Designing a minibinder against a DUF718 domain protein

The target is a DUF718 domain-containing protein from Pseudomonadota, and the sequence used here may be one domain of it.

Target sequence: MAKFMNVVRTTVKADCHDEFLEHHSKLSKYDGLLSQFLIQTGDYSYCFVAIWESESDLIKARPLMIEFLNAVRHMMEEISPELGVTDPVSGPVIFEQ

Starting minibinder, 66 residues: SLEEQLAEIMKMGELEAIRASKKLARKYGVDEKYVSDYVEIGGVSNPEALERFLKEFREEILKVNQ

Computed backbone of the complex, before any changes:
């Protein structure tokens, strides 16, 4: 069973920047989550990366991840009505070194 | 039919597929939030991601309409 990765791009409202970073210092641990990272890609731009033992582990965690997102949603810029405040991609890991 | 509508969504680009999935959710009595929640975490930005979503979405539609 392949490892699975989800990658979430977001832009944080300037006046919420410190609050956003404070929330991410308290990241939750989920069953099957191997690693998670928050990387800064611009002044207010971030990319959250999570690596899972399997896709099913991410699926089981999704309701709790949505609870976390709901708590910080007000700190984030809307990307579009269709996407909301996140620009995610996800997929199986097909190569690992 | 549901199967035909899911097959049509599978051919769409990301934004159109999201809009169509929300419309399909309304048609079958599924809360549109199901679609939004899925999209916000995993996305449907490529055909494989969309297929994974539609398989789960189909099961949710069937569950709600039992």
């Amino acid at each position: 069973m392949a490892k699975f990765m989800n990658v979430v791009r977001t832009t944080v409202k300037a006046d919420c920047h410190d609050e956003f970073l404070e929330h991410h210092s308290k990241l939750s641990k989920y069953d099957g989550l191997l690693s998670q990272f928050l990387i800064q890609t611009g002044d207010y731009s971030y990319c959250f990366v999570a690596i899972w033992e399997s896709e099913s582990d991410l699926i089981k965690a999704r309701p709790l991840m949505i609870e976390f997102l709901n708590a910080v949603r007000h700190m984030m810029e809307e990307i579009s009505p269709e996407l909301g405040v996140t620009d995610p991609v996800s997929g199986p890991v097909i190569f690992e070194q | 039919s549901l199967e035909e509508q899911l097959a049509e969504i599978m051919k769409m680009g990301e934004l159109e597929a999201i809009r169509a999935s929300k419309k399909l959710a309304r048609k079958y009595g599924v809360d549109e939030k199901y679609v939004s929640d899925y999209v916000e975490i995993g996305g449907v930005s490529n055909p494989e991601a969309l297929e994974r979503f539609l398989k789960e979405f189909r099961e949710e539609i069937l569950k709600v309409n039992q």

The site on the target has three parts. A helical face carries the nonpolar L58, I59, M65, I66 and L69 among the charged E55, R62 and R73. Strands contribute F4, N6, V8 and D87 through P92, and a loop runs from S80 to T86. The starting binder sets helix 2 against the loop, while helices 3 and 4 meet the helical face and the strands.

All structures and binding effects described here come from computation rather than experiment. Every change is in the binder, and each mutant is built from and compared with the parent, the best design up to that point.

1. G43→N/E56→L is predicted to impair binding. In the parent, loop residue G43 grazes target P88, while E56 in helix 4 lies against target I59 and forms a salt bridge with R62. Leucine cannot keep that bridge, and asparagine may crowd the loop, but the mutant has no reliable pose in which to check either idea.

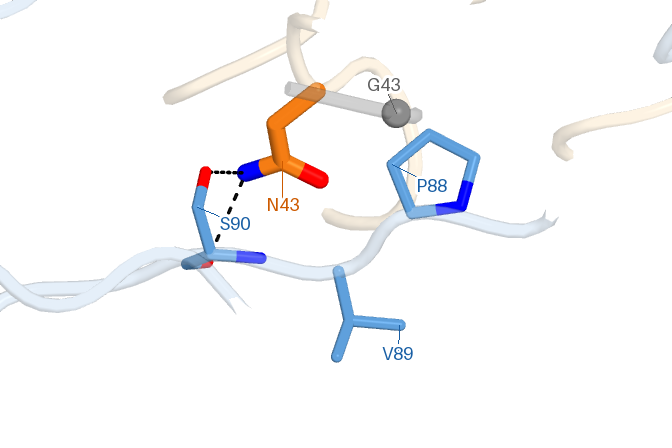
G43→N beside target P88, V89 and S90, with the old side chain gray, the new one orange and target residues blue. These views use one predicted model apiece and draw its polar contacts as dashes; the text goes by what most predictions agree on, which may be fewer bonds.

2. With K22→G/D37→L, predicted binding is weaker. K22 in helix 2 only brushes target P81 and E82, and D37 in helix 3 rests on target I66. Leucine might seem a good partner for I66, yet the mutant cannot be placed with confidence. Glycine may also destabilize helix 2, so the cause is unresolved.

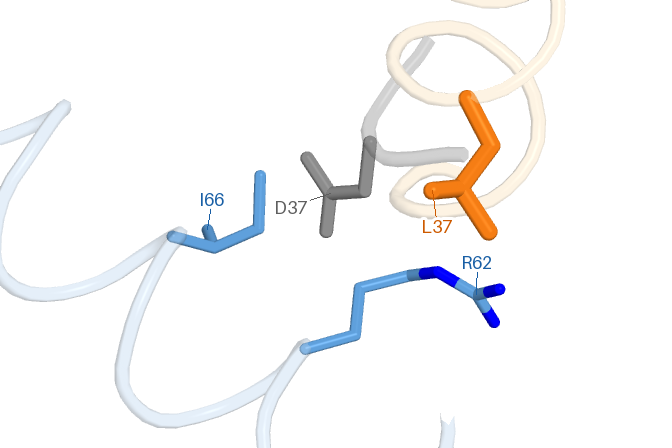
D37→L, overlaid on the parent's pose, with target R62 and I66.

3. E40→L/G42→Q is computed to be highly favorable. In helix 3, position 40 gives up a salt bridge with target R73 and gains nonpolar contact with I66, keeping its backbone hydrogen bond to T86. Q42 retains glycine's backbone bonds to target S90 and adds a side chain that lies against L58 and S90 and hydrogen-bonds to E55 and R62. An amide, being both donor and acceptor, suits this oppositely charged pair. Elsewhere, the backbone of binder I41 gains a hydrogen bond to target N6, while binder R52 loses its salt bridge with target E55. The two changes cannot be credited separately, and both pass into the new parent.

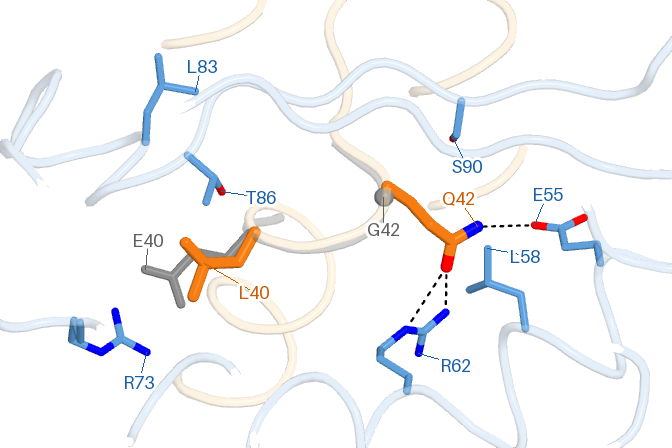
E40→L/G42→Q among target E55, L58, R62, R73, T86 and S90.

4. I41→R/S45→T is far inferior by the score. I41 in helix 3 nestles against target R62, M65 and I66, whereas loop residue S45 just reaches target P88 and V89. No dependable pose emerges. Arginine plausibly spoils the nonpolar fit and brings a positive charge too near R62.

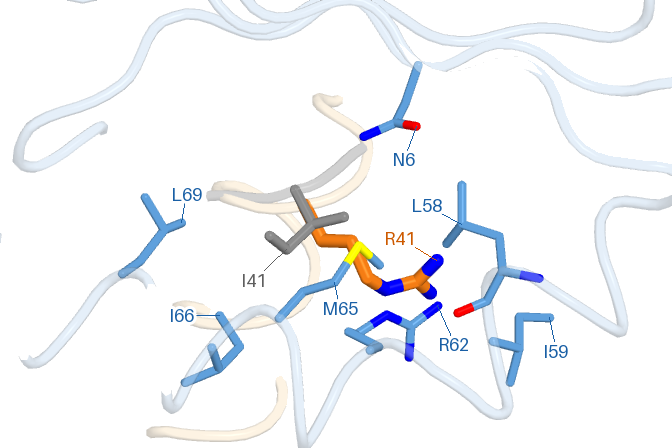
I41→R, overlaid on the parent's pose, with target N6, R62, M65 and I66.

5. For R19→I/L40→K, predicted binding is much weaker. Isoleucine cannot form the salt bridge that ties R19 in helix 2 to target E82, and lysine puts a charge where L40 meets target I66, near the positive R73. Either could matter, though the mutant's placement is uncertain.

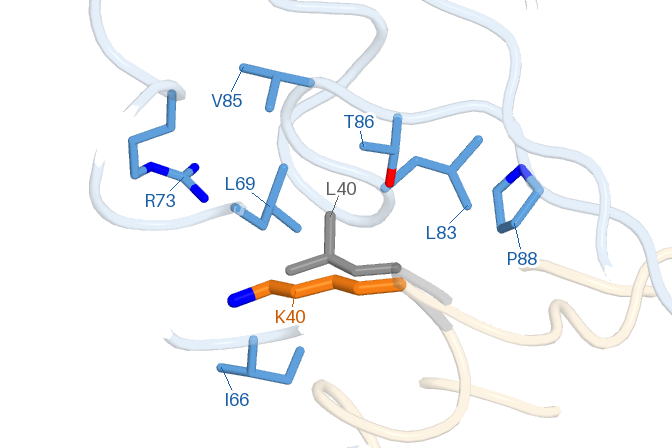
L40→K near target I66, L69, R73 and T86.

6. D37→F/E56→D is predicted to impair binding severely. Phenylalanine needs much more room than D37 takes beside target I66, and aspartate at 56 may be too short to pair with target R62. These remain inferences, since the complex is not modelled reliably.

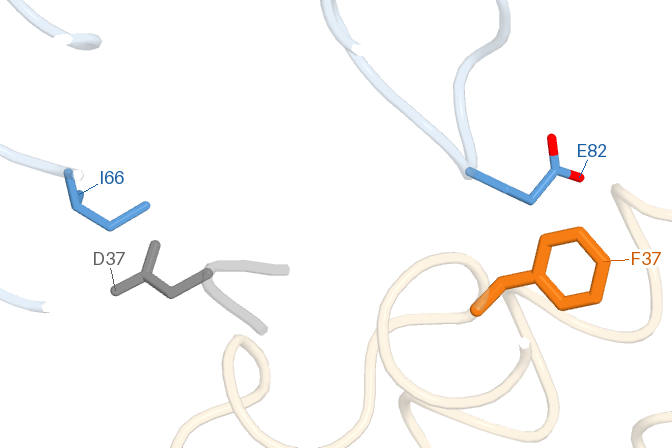
D37→F, overlaid on the parent's pose, with target I66 and E82.

7. E14→M/E56→F is computed to be strongly unfavorable. The parent's E14, in helix 2, and E56 sit near the like charges of target D87 and E55, respectively. M14 now contacts target L83, F56 lies on target E55 and I59, and binder Y38 gains a hydrogen bond to E55. The salt bridge with target R62 disappears, however, and its loss may outweigh both the new contacts and the relief of repulsion.

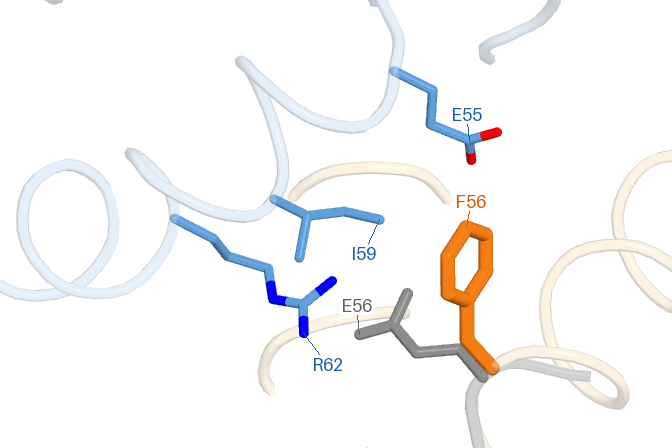
E56→F beside target E55, I59 and R62.

8. By the score, L40→W/S45→F is inferior. W40 spreads across target I66, L69 and R73 and hydrogen-bonds to the L83 backbone, while F45 meets target V89 and S90. Binder V39 loses its contact with target L83, and binder E14 is no longer near target D87. The large rings may shift the binder's seating even as they add contacts.

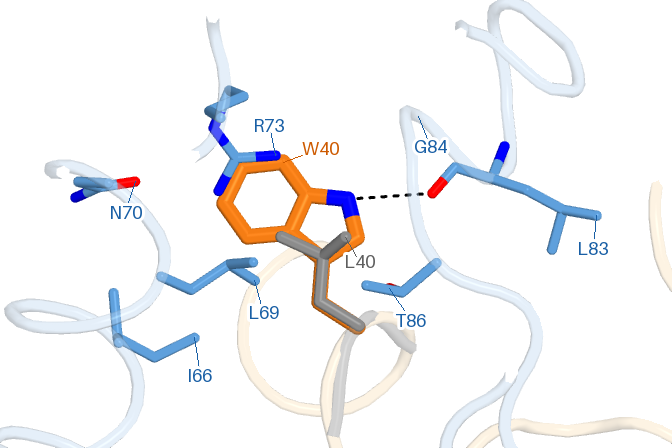
L40→W among target I66, L69, R73, L83 and T86.

9. L15→Y/D37→E makes predicted binding far weaker. L15 in helix 2 fits against target E82 and L83, and D37 against target I66. Both replacements are larger and might crowd these contacts, but the mutant settles into no trustworthy arrangement.

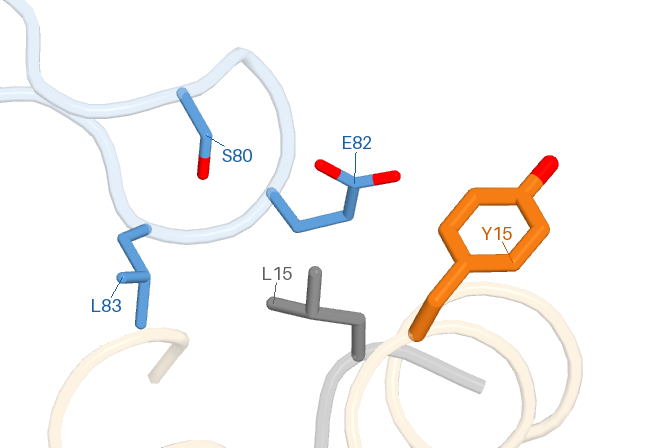
L15→Y, overlaid on the parent's pose, with target S80, E82 and L83.

10. R19→H/L40→W is computed to be unfavorable. H19 has no lasting contact with the target, so the salt bridge with E82 is gone. W40 makes the same contacts as in mutant 8, and binder V39 again parts from target L83. The repetition suggests that tryptophan causes this local loss.

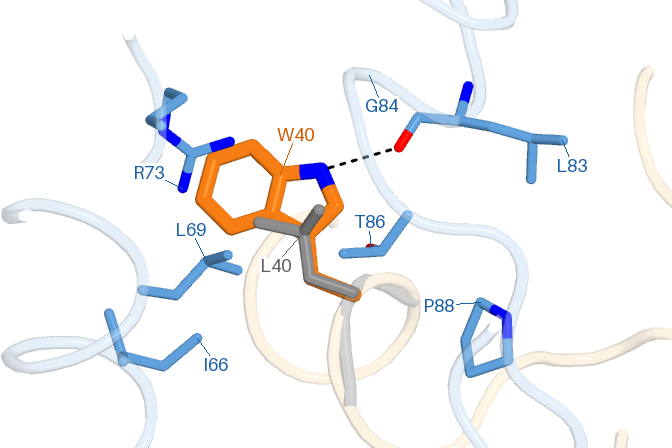
L40→W with target I66, L69, R73, L83 and P88.

11. D37→Y/R52→L is predicted to impair binding greatly. R52 in helix 4 leans on target F4 and hydrogen-bonds to the S90 backbone, a bond that leucine's side chain cannot make. Tyrosine meanwhile adds bulk beside target I66. The mutant's own contacts are too uncertain to read.

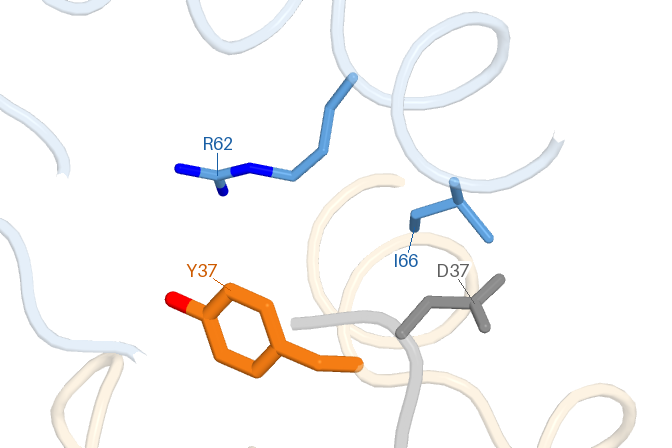
D37→Y near target R62 and I66.

12. The mutant D37→F/V39→I is markedly inferior by the score. These helix 3 positions touch target I66 and L83, respectively. Enlarging both may hold the helix away from the target, although no credible pose is available to show it.

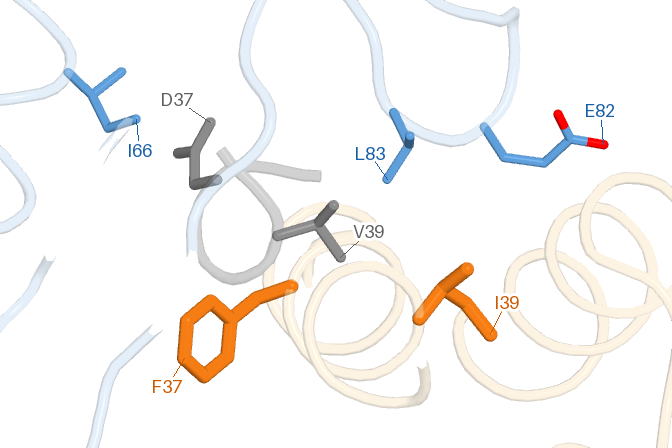
D37→F/V39→I, overlaid on the parent's pose, with target I66, E82 and L83.

13. With L15→K/Y38→F, predicted binding is much weaker. K15 still touches target E82 but forms no salt bridge, and it loses leucine's contact with L83. In helix 3, Y38 rests on target R62, whereas F38 scarcely reaches it. Binder I41 also loses its hydrogen bond to target N6, and binder E56 is no longer near target E55, suggesting a wider loosening.

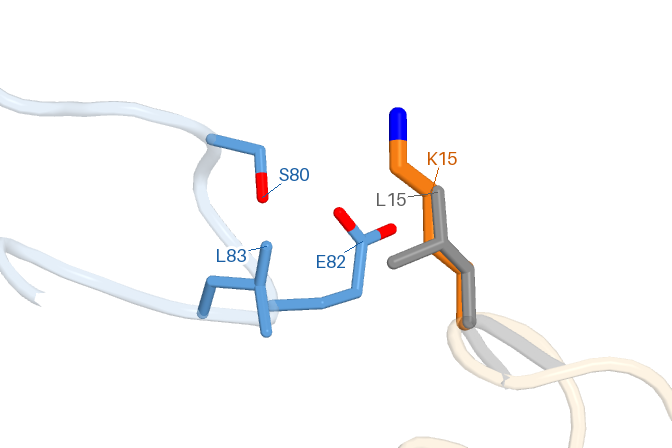
L15→K beside target S80, E82 and L83.

14. I18→Q/I41→H is computed to be very unfavorable. I18 in helix 2 lies against target E82, and I41 against target R62, M65 and I66. The binder's position becomes ill-defined. As in mutant 4, a more polar residue at 41 probably suits that largely nonpolar surface poorly, though Q18 may contribute.

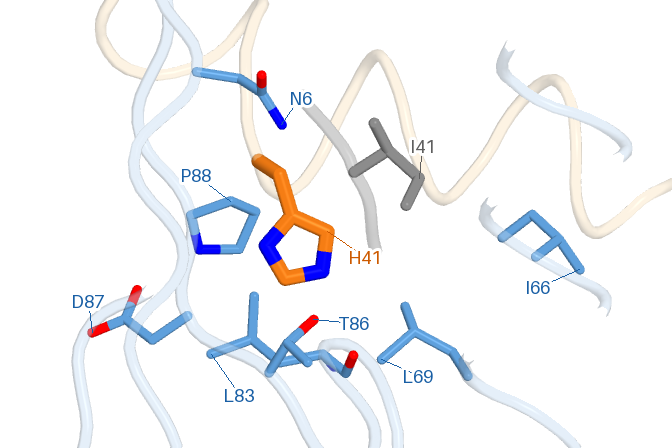
I41→H, overlaid on the parent's pose, with target N6, I66, L69 and P88.

15. G43→F/S45→W gives far weaker predicted binding. Two small loop residues that skim target P88 and V89 become large aromatics, and no convincing complex results. The loop may lack room for them, or may need glycine's backbone freedom.

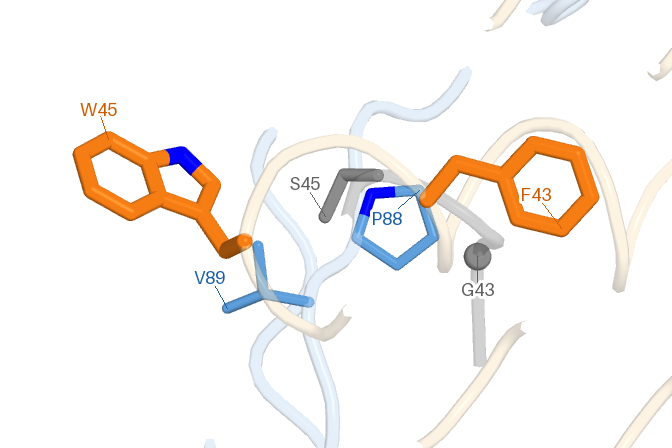
G43→F/S45→W, overlaid on the parent's pose, with target P88 and V89.

16. I18→L/G43→L is predicted to impair binding sharply. The first change reshapes the side chain on target E82, and the second adds one beside target P88. All three mutants that replace G43 lack a reliable pose, which points to a need for glycine without isolating it.

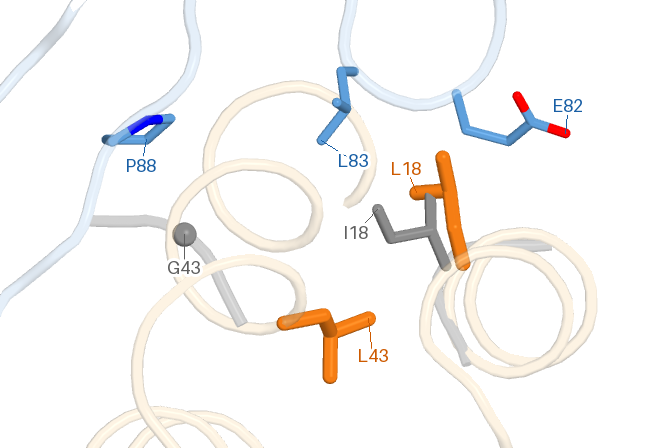
I18→L/G43→L, overlaid on the parent's pose, with target E82, L83 and P88.

17. Y34→F/F57→L is predicted to improve binding. Neither position 34 in helix 3 nor position 57 in helix 4 touches the target consistently, before or after, so their contacts do not explain the gain. An adjustment of the binder's own packing is one possibility. This mutant becomes the parent.

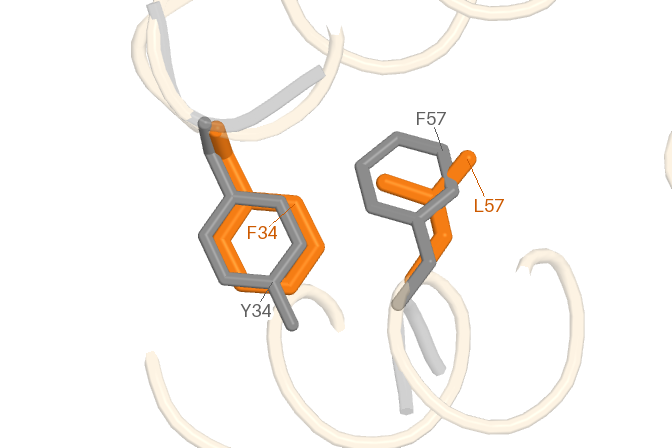
Y34→F/F57→L, with no target residue close enough to draw.

18. E14→S/E56→D is inferior by the score. S14 removes a negative charge near target D87 but makes no persistent contact. D56 stays near the like charge of target E55 while losing glutamate's contact with I59 and its salt bridge with R62, presumably through shorter reach. Binder Y38 also loses contact with target R62.

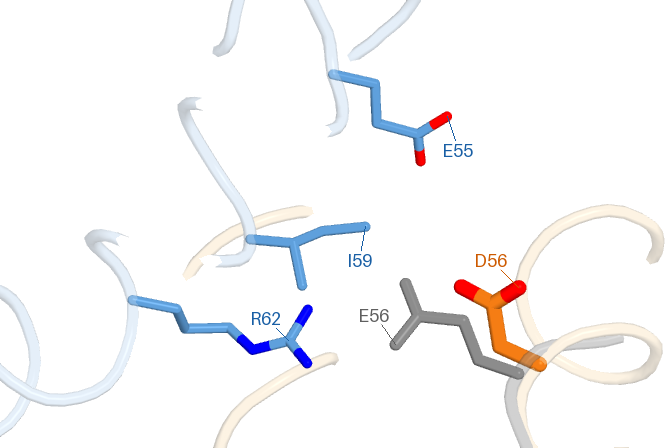
E56→D beside target E55, I59 and R62.

19. L15→Y/D37→W is computed to be strongly unfavorable. Y15 keeps the contacts with target E82 and L83, and W37 still meets target I66, but binder L40 no longer does. Tryptophan may displace leucine from their shared partner, although the contacts explain so large a decline only in part.

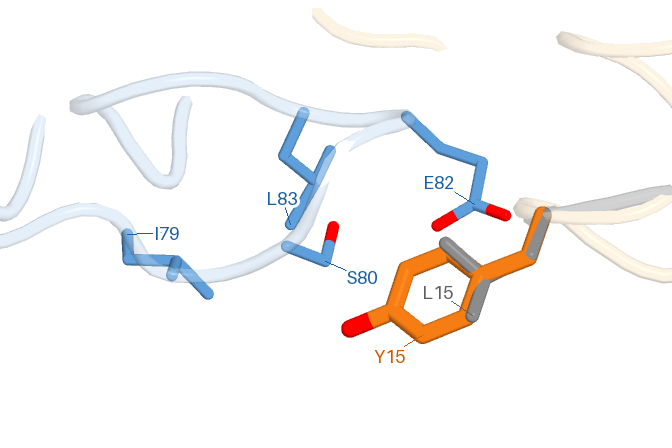
L15→Y with target I79, S80, E82 and L83.

The best design overall is mutant 17, which carries Y34→F/E40→L/G42→Q/F57→L. Its predicted binding is far stronger than that of the starting design, and its interface is modelled with confidence.

Final sequence: SLEEQLAEIMKMGELEAIRASKKLARKYGVDEKFVSDYVLIQGVSNPEALERFLKELREEILKVNQ

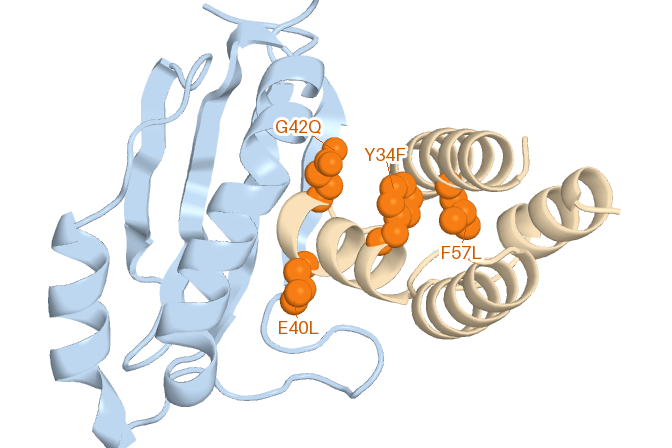
The final complex, with the target pale blue, the binder pale orange and the side chains that differ from the start as orange spheres.

The predictions favor a binder centered on positions 40 to 42. Position 40 suits a medium-sized nonpolar side chain, with leucine covering target I66 and L69. Isoleucine at 41 fits target R62, M65 and I66, and glutamine at 42 links target E55 and R62. The backbone of this segment hydrogen-bonds to target T86, N6 and S90.

Around that center, the favored design keeps L15, I18 and V39 against the target's E82 and L83, with R19 supplying a positive partner for E82. Binder Y38 and the long acidic side chain of E56 engage target R62, while binder R52 meets target F4 and S90. Away from the interface, binder F34 and L57 are favored as a pair.

The predictions disfavor larger residues at binder positions 37, 43 and 45, charge or tryptophan at 40, polar residues at 41, tyrosine or lysine at 15, and loss of the salt bridges from 19 and 56. Because every mutant carries two changes, each of these preferences is an inference. Together they favor close-fitting side chains and well-placed polar groups over added bulk.